The binder covers a largely helical, partly hydrophobic surface and its neighboring loops on a YokE-like PH domain-containing protein from Leptospira. It is a 65-residue minibinder that meets this surface with its second and third helices.

Target sequence: MQTIEQIKTQIQSLLVNHPHINIDILIAYHPGFLCLPEILEDGEKIQGYCMGLLEGKNKKLGAGKWLVIQTGNGFHFVRKLLFKSGFDSISLERTKVKKITTKMGWFFGKIQWETEEDTIEMLQIGKKDYEFFVKGL

Starting binder: ATAAEVAAMTPKELDMYKYRKDEALTVELAELARELRKGAKAAGMSLDDQERVVNLGVTEAAFSQ

Predicted starting complex, target first:
């Protein structure tokens, strides 16, 4: 576990180099960021993030927008629940990810993570957030 | 709501209270963002510096809950 202050410091450090021009998009991230203290291990560093619609080929995932966080340990997917407290999360260990495929369309990017058990795809990623995230892969 | 009122809530009432509190925070952050941008623009900051001031200030406020 980490503290709120540790998460805040890491996000602020990333924002110096990747400020969001559309503040409504940044505000959409904060519910997911606030879940990270319970998800990240001690010393686990946030390297990048983005948001999009998440689909699994072999597992049903909760509807709505999901936040993905990249760290040295792998990837964490987080979605704050509607109309109740709590969140959904999925973690992929880096060693379990067989392949990552990225594609940028006209307005939206998509990223696909292949594991032995499933393929998880994030859709409708905003172009600037996609470019930021993909550069850190 | 007061501490006594929160303690008297059912689990469903508490879930809805926390959800509505999170929505209110989102509205407050949007209002703060507009105020910060207005001030940064009035101070003559570049577009990049305006975004940095707004992004850092909103993030500080969001994590202070």
């Amino acid at each position: 576990m980490q503290t709120i202050e540790q998460i805040k410091t890491q996000i602020q450090s990333l924002l110096v180099n990747h400020p969001h021009i559309n503040i409504d998009i940044l505000i959409a991230y904060h519910p997911g960021f606030l879940c990270l203290p319970e998800i990240l291990e001690d010393g686990e560093k946030i390297q990048g993030y983005c948001m999009g619609l998440l689909e699994g080929k072999n597992k049903k995932l909760g509807a709505g927008k999901w936040l993905v966080i990249q760290t040295g340990n792998g990837f964490h997917f987080v979605r704050k629940l509607l109309f109740k407290s709590g969140f959904d999360s999925i973690s992929l260990e880096r060693t379990k990810v067989k392949k990552i495929t990225t594609k940028m369309g006209w307005f939206f990017g998509k990223i696909q993570w292949e594991t032995e058990e499933d393929t998880i795809e994030m859709l409708q990623i905003g172009k600037k957030d996609y470019e930021f995230f993909v550069k850190g892969l | 709501a007061t501490a006594a009122e929160v303690a008297a809530m059912t689990p469903k009432e508490l879930d809805m209270y926390k959800y509505r509190k999170d929505e209110a925070l989102t509205v407050e952050l949007a209002e703060l963002a507009r105020e910060l941008r207005k001030g940064a623009k009035a101070a003559g900051m570049s577009l990049d510096d305006q975004e940095r001031v707004v992004n850092l200030g909103v993030t500080e406020a969001a994590f202070s809950q």

All structures and binding outcomes here are computed, and none is measured. Each mutant is built on the current lead, initially the starting binder. Residues belong to the binder unless marked as the target's.

## Mutant 1

Q: In helix 3, Glu51 touches target Ile21, Asn55 hydrogen-bonds to the target His20 backbone, and Thr59 meets target Gln12 and Leu15. How would Glu51Val, Asn55His and Thr59Tyr change engagement with the target?

A: They weaken predicted engagement, and no reliable bound arrangement emerges. The rings at 55 and 59 may crowd closely fitted sites, though no substitution is tested alone.

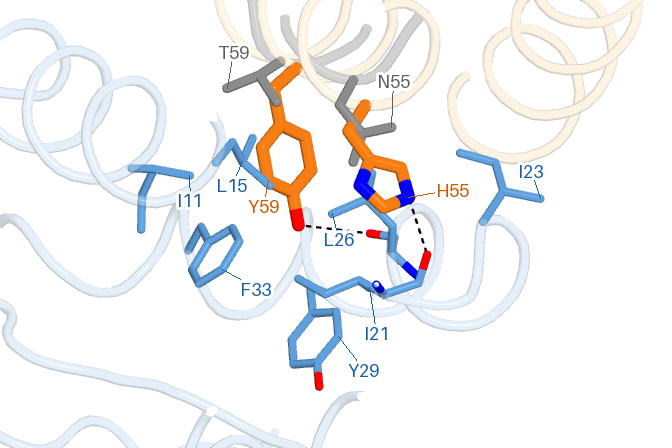
Asn55His and Thr59Tyr near target Leu15, Ile23 and Leu26, with old side chains gray, new ones orange and target residues blue. Each close-up shows one of several predicted models, with close polar atoms joined by dashes; the description keeps to bonds found in a majority of the models.

## Mutant 2

Q: Arg37, in helix 2, grazes target Ile21 and Ile23. Is Arg37Trp predicted to improve on the current lead?

A: No, the two are roughly equal, and the lead stays. Tryptophan only brushes target Ile23, so this position probably lies too far out to bury a ring.

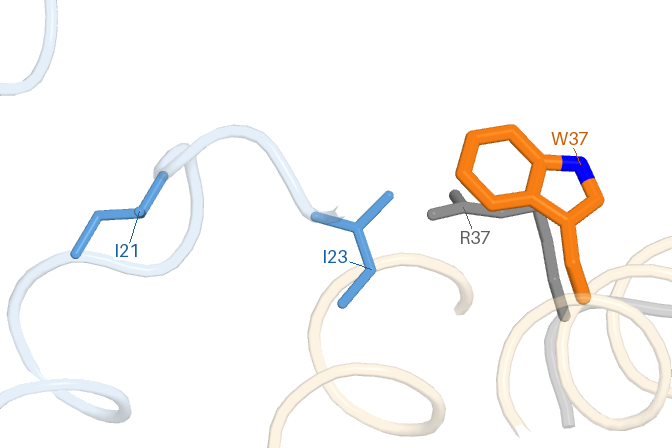
Arg37Trp beside target Ile21 and Ile23.

## Mutant 3

Q: Tyr19 rests on target Leu82 and Phe83, Leu56 touches target Gln12, and Glu60 forms a salt bridge with target Lys8. Is it true, as my colleague thinks, that Tyr19Ile, Leu56Lys and Glu60Ala give poorer binding?

A: Yes, predicted binding is poorer, with no dependable placement. Losing an aromatic contact and a charge pair could both contribute.

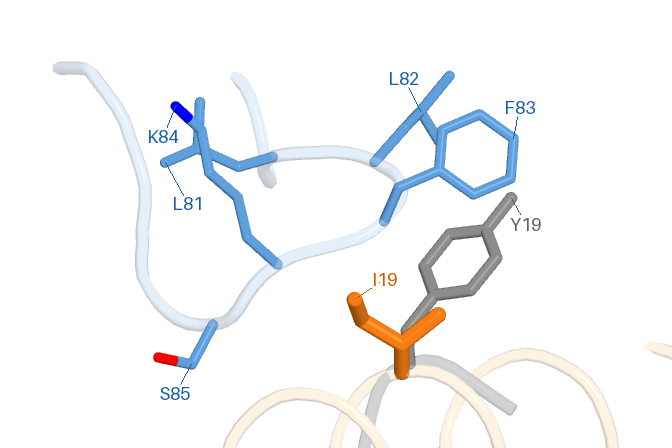
Tyr19Ile beside target Leu82, Phe83 and Lys84.

## Mutant 4

Q: Phe63, late in helix 3, nestles among target Ile4, Ile7, Lys8, Phe33 and Leu34. How would Phe63Asn change engagement?

A: It greatly weakens predicted engagement, leaving the complex uncertain. A small polar amide presumably cannot fill this hydrophobic pocket or repay the cost of shedding its water.

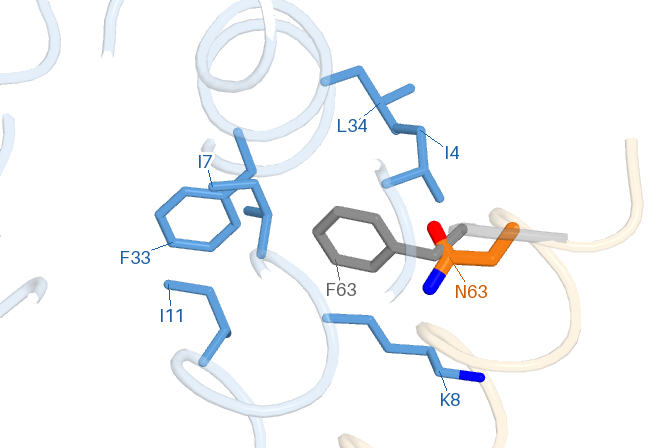
Phe63Asn overlaid on the earlier pose, among target Ile4, Ile7, Phe33 and Leu34.

## Mutant 5

Q: Lys18 touches target Ser85 and Glu51 touches target Ile21, while Leu25 and Met45 make no lasting contact. Would Lys18Arg, Leu25Phe, Met45Leu and Glu51Asn be an improvement?

A: Yes, an improvement is predicted, and all four enter the current lead. Phe25 lies against target His30, while Asn51 touches target Pro19 and hydrogen-bonds to its backbone. Arg18 only skims target Ser85, and Leu45 makes no lasting contact. The new ring and hydrogen bond plausibly outweigh losses such as the salt bridge from Asp22 to target Lys80, but their shares cannot be separated.

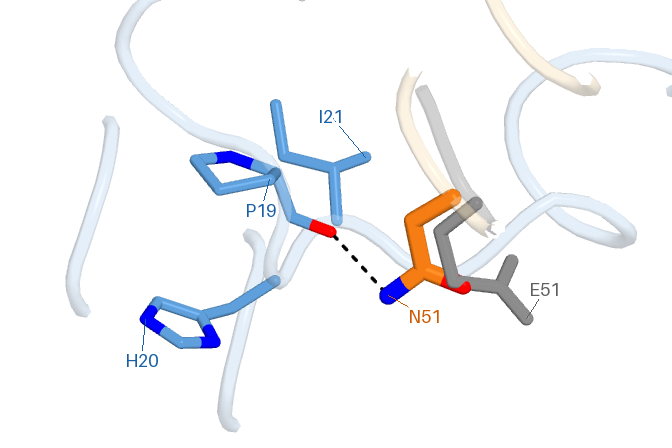
Glu51Asn beside target Pro19, His20 and Ile21.

## Mutant 6

Q: Leu29 contacts target Ile27 and His30, Asp48 and Asn51 meet target Pro19, and Asn55 touches target Leu15 and Leu26. My colleague expects poorer binding from Leu29Met, Asp48Val, Asn51Phe and Asn55Phe. Do you agree?

A: Yes, predicted binding is far poorer, without a trustworthy pose. Phenylalanine cannot replace the side-chain hydrogen bonding of Asn51, and two rings may be too bulky beside the target's loop.

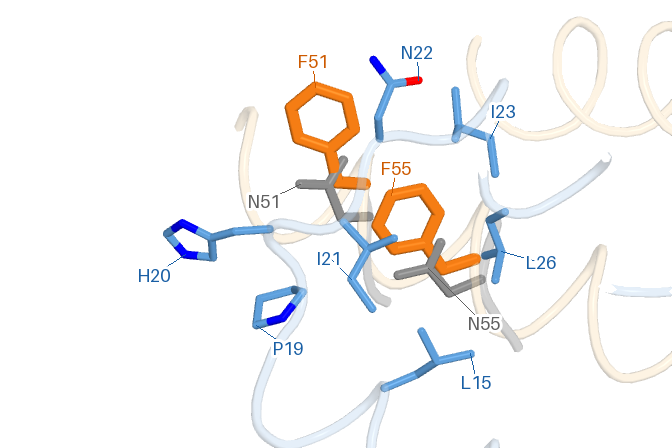
Asn55Phe and Asn51Phe near target Leu15, Pro19 and Leu26.

## Mutant 7

Q: Leu56, in helix 3, lies against target Gln12 and Val16. What would Leu56Val do to engagement?

A: It weakens modelled engagement. Valine hardly reaches either residue, suggesting that this site needs leucine's length as well as its hydrophobicity.

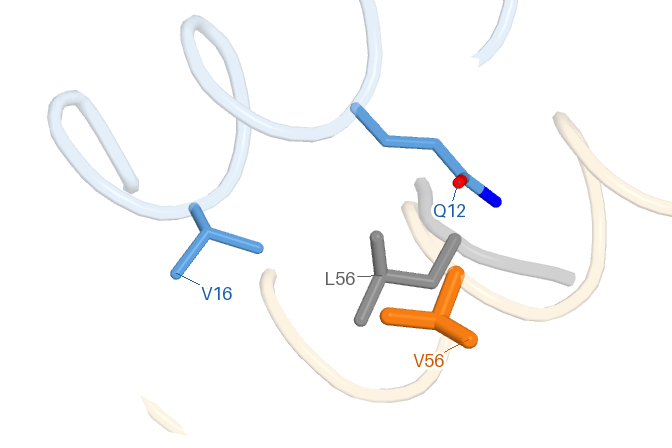
Leu56Val beside target Gln12 and Val16.

## Mutant 8

Q: Arg52, in helix 3, hydrogen-bonds to the target Val16 backbone and touches target Pro19. Is Arg52Leu predicted to be an improvement?

A: Yes, a large one, and it becomes the current lead. Leucine gives up both contacts and settles against target Val16. A nonpolar contact may be cheaper to form than one that partly buries a charge.

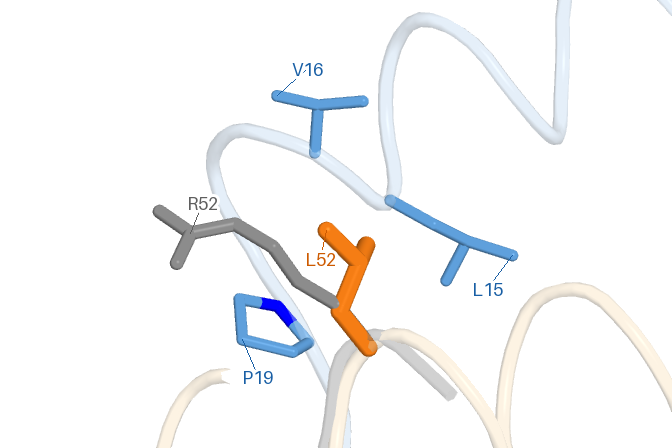
Arg52Leu beside target Leu15, Val16 and Pro19.

## Mutant 9

Q: Phe63 still occupies its pocket and now also touches target His30. Does Phe63Gln bind more poorly, as my colleague suspects?

A: Yes, far more poorly in the prediction, with no well-defined complex. Glutamine is longer than asparagine but also loses heavily, pointing to a need for nonpolar bulk.

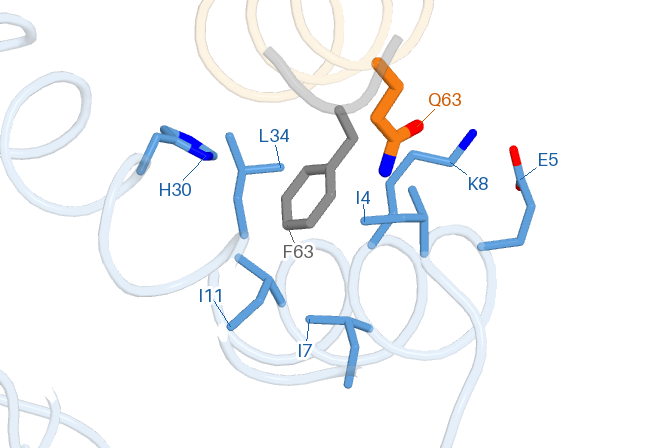
Phe63Gln overlaid on the earlier pose, near target Ile4, Ile7, His30 and Leu34.

## Mutant 10

Q: Ala3, in helix 1, has no regular target contact, Leu52 touches target Val16, and Ala62 touches target His30. How would Ala3Pro, Leu52Arg and Ala62Val change engagement?

A: They strengthen predicted engagement, and all three are carried forward. Val62 reaches target Leu26 as well as His30, Arg52 recovers its earlier contacts while touching target Val16, and Pro3 stays off the interface. New hydrogen bonds join Asn55 to the target Leu15 backbone and Gln65 to target His30. Since leucine beats arginine at 52 when tested alone, the gain may come from fuller packing by Val62, though that is not isolated.

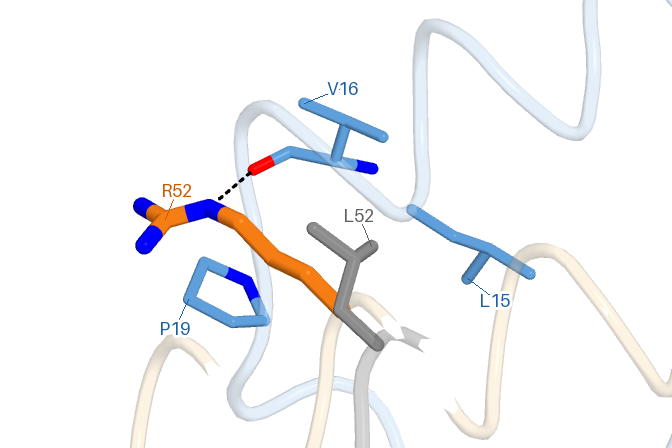
Leu52Arg beside target Leu15, Val16 and Pro19.

## Mutant 11

Q: Leu29 contacts target Ile27 and His30, Phe63 fills its pocket, and Gln65 hydrogen-bonds to target His30. Do Leu29Thr, Phe63Glu and Gln65Tyr improve on the current lead?

A: No, they are a large predicted step backward, with the binder's placement unresolved. A charge in the hydrophobic pocket is a likely cause, given the results for amides at 63.

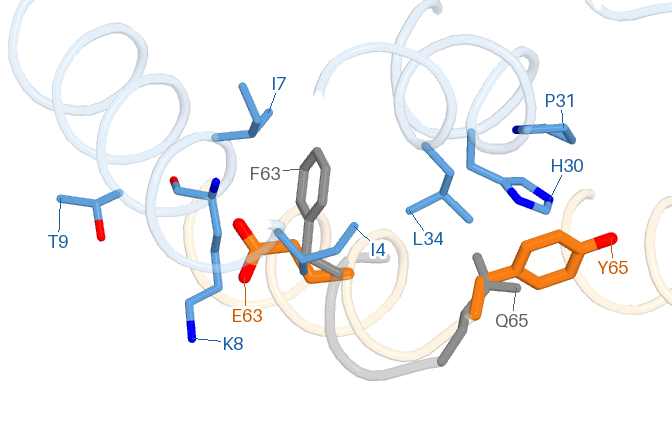
Phe63Glu and Gln65Tyr overlaid on the earlier pose, near target Ile4, Ile7, His30 and Leu34.

## Mutant 12

Q: Tyr19 meets target Leu82 and Phe83, Asp22 meets target His30 and Pro31, Asn51 bonds to target Pro19, and Glu60 pairs with target Lys8. My colleague thinks Tyr19Arg, Asp22Ile, Asn51His and Glu60Arg reduce binding. Is that so?

A: Yes, predicted binding falls sharply, and no convincing pose remains. Arg60 would replace attraction to target Lys8 with repulsion, although the other substitutions may also matter.

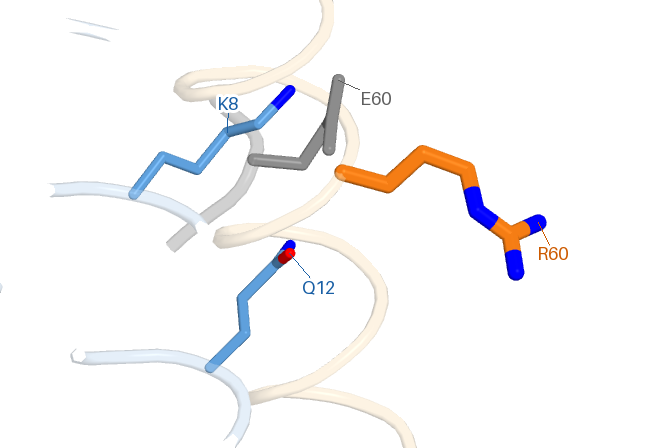
Glu60Arg overlaid on the earlier pose, beside target Lys8 and Gln12.

## Mutant 13

Q: Asp22 touches target His30 and Pro31, with a backbone hydrogen bond to the former. Ala30 grazes target Ile27, and Phe63 sits in its pocket. How would Asp22Ile, Ala30Ile and Phe63Tyr affect engagement?

A: They weaken computed engagement. Tyr63 keeps the pocket contacts and hydrogen-bonds to the target Phe33 backbone, while Ile30 gains little. Ile22 loses target His30, and Met16 and Thr26 lose their packing on target Phe83 and Ile27, respectively. The cost may lie in a loosened helix 2 or in burying the tyrosine hydroxyl.

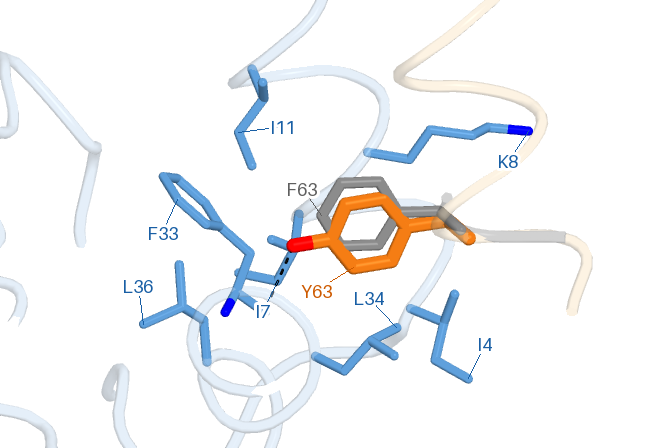
Phe63Tyr among target Ile4, Ile7, Ile11, Phe33 and Leu34.

## Mutant 14

Q: Along helix 2, Asp15 touches target Phe83 and Lys84, Phe25 rests on target His30, and Ala33 skims target Ile27. Are Asp15Tyr, Phe25Thr and Ala33Leu predicted to be an improvement?

A: No, a step backward. Tyr15 meets target Leu82 and Phe83, Thr25 keeps target His30, Leu33 reaches target Ile27, and Arg18 gains hydrogen bonds to the target backbone. However, Met16 and Tyr19 lose target Phe83, and Asp22 no longer packs against target His30. The new contacts may displace more useful ones.

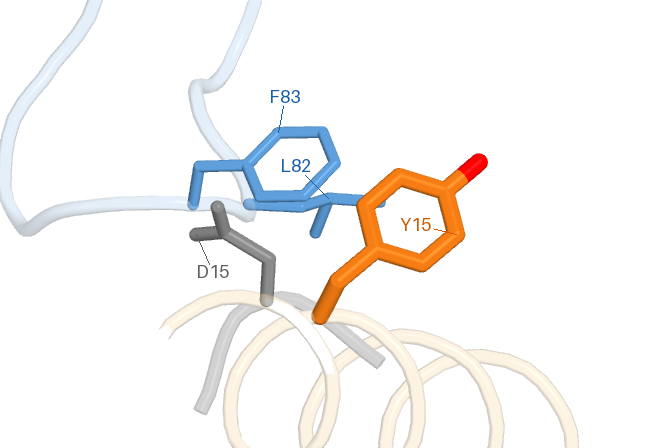
Asp15Tyr beside target Leu82 and Phe83, with the old binder overlaid on the new pose.

## Mutant 15

Q: Asp22, Phe25 and Val62 all touch target His30. Would Asp22Met, Phe25His and Val62Ile give poorer binding, as my colleague believes?

A: Yes, that is the prediction. Met22 touches target Pro31 and Leu82, His25 keeps target His30, and Ile62 adds target Leu34. Yet positions 22 and 65 lose their hydrogen bonds to target His30, as does Asn55 to target Leu15. The extra packing apparently fails to compensate.

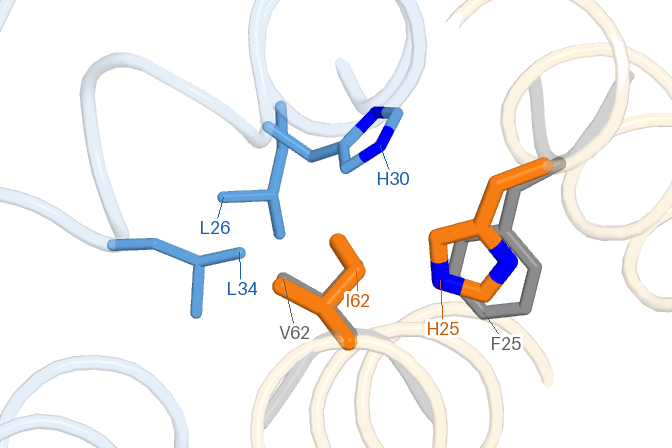
Val62Ile and Phe25His near target Leu26, His30 and Leu34.

## Mutant 16

Q: Thr59, in helix 3, fits against target Ile11, Gln12 and Leu26. How would Thr59Trp change engagement?

A: It weakens predicted engagement. Tryptophan reaches further, to target Ile7, Leu15 and Phe33, and hydrogen-bonds to the target Lys8 backbone. Meanwhile Asn55 and Leu56 lose hydrogen bonds, and Glu60 loses packing against target Lys8. The large ring probably shifts its neighbors out of place.

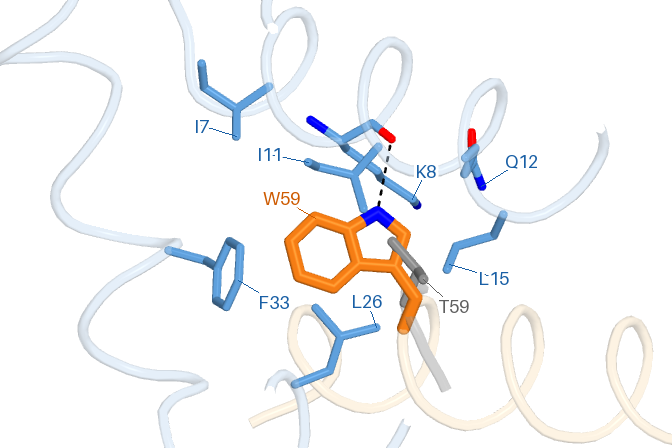
Thr59Trp among target Lys8, Ile11, Gln12, Leu26 and Phe33.

## Mutant 17

Q: Thr26 hydrogen-bonds to target Ile27 and His30, which Leu29 also touches. Arg52 bonds to target Val16, and Thr59 meets target Ile11, Gln12 and Leu26. Would Thr26Tyr, Leu29Val, Arg52Phe and Thr59Asn improve on the current lead?

A: No, the prediction is much worse and offers no reliable structure to explain why. Lost hydrogen bonds at 26 and a more polar residue at 59 are possible causes.

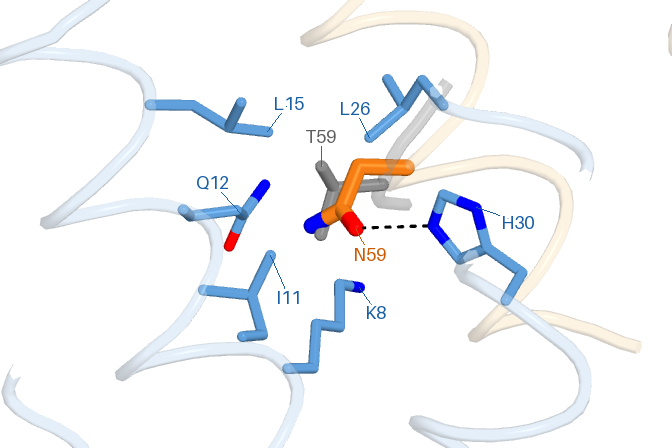
Thr59Asn near target Ile11, Gln12, Leu15 and Leu26.

## Mutant 18

Q: Asp22 contacts target His30 and Pro31, Asp48 touches target Pro19, and Leu56 lies on target Gln12 and Val16, with a backbone hydrogen bond to the former. My colleague expects Asp22Leu, Asp48Ser and Leu56Pro to impair binding. What is your opinion?

A: Your colleague is right: predicted binding is far poorer, and the pose is uncertain. Proline lacks a backbone amide hydrogen and may distort helix 3, though it is not tested alone.

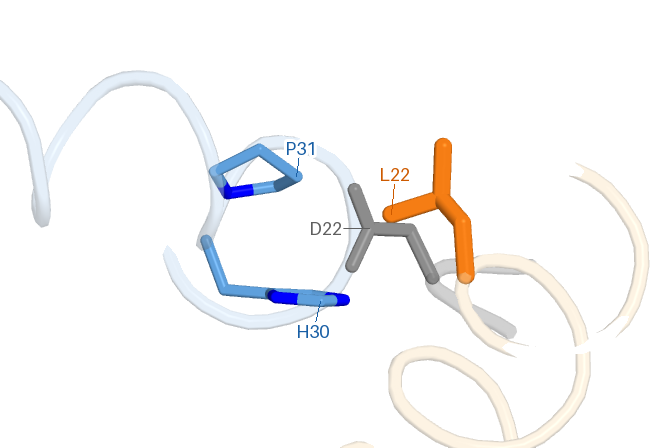
Asp22Leu overlaid on the earlier pose, beside target His30 and Pro31.

## Mutant 19

Q: Asp15 touches target Phe83 and Lys84, Asn51 bonds to target Pro19, and Thr59 meets target Ile11, Gln12 and Leu26. How would Asp15Asn, Asn51Arg and Thr59Val change engagement?

A: They leave predicted engagement about unchanged, and the current lead stays. Asn15 adds a hydrogen bond to the target Phe83 backbone, and Val59, shaped like threonine, keeps its packing and adds target Lys8. Arg51 loses the bond to target Pro19 and approaches the like-charged target Lys128. Gains and losses may cancel.

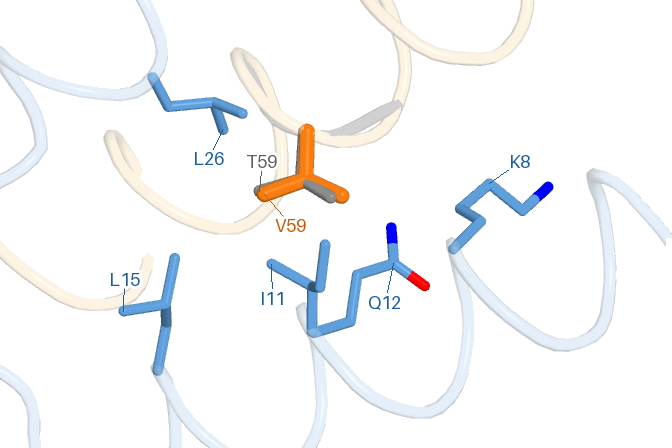
Thr59Val among target Lys8, Ile11, Gln12 and Leu26.

## What the target wants

The best design is mutant 10, which is predicted to bind far better than the start. It carries Ala3Pro, Lys18Arg, Leu25Phe, Met45Leu, Glu51Asn and Ala62Val.

Final binder: ATPAEVAAMTPKELDMYRYRKDEAFTVELAELARELRKGAKAAGLSLDDQNRVVNLGVTEAVFSQ

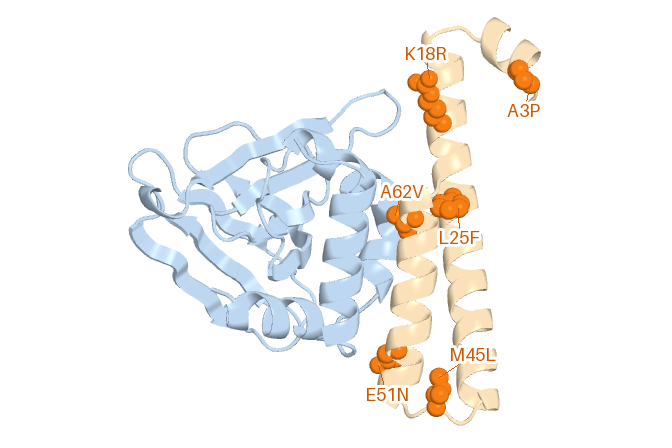
The final complex, with the target pale blue, the binder pale orange and side chains that differ from the start as orange spheres.

The predictions most clearly favor phenylalanine at 63, in the pocket lined by target Ile4, Ile7, Ile11, Phe33 and Leu34. Elsewhere on helix 3 they favor leucine's reach at 56 and a compact threonine, or perhaps valine, at 59. Leucine wins the only isolated comparison at 52, although the best design carries arginine. Grouped substitutions lend more tentative support to valine at 62, glutamate at 60 opposite target Lys8, and asparagines at 51 and 55 that bond to the target backbone.

On helix 2, where the evidence also comes from groups, the favored arrangement sets Asp22, Phe25, Thr26 and Leu29 around target His30 and keeps Met16 and Tyr19 on target Phe83. The predictions discourage amides or a negative charge at 63 and tryptophan at 59, and probably also proline at 56, positive charge at 60 and hydrophobic replacements for Asp22. Added contacts tend not to pay when they cost neighboring residues their hydrogen bonds and packing.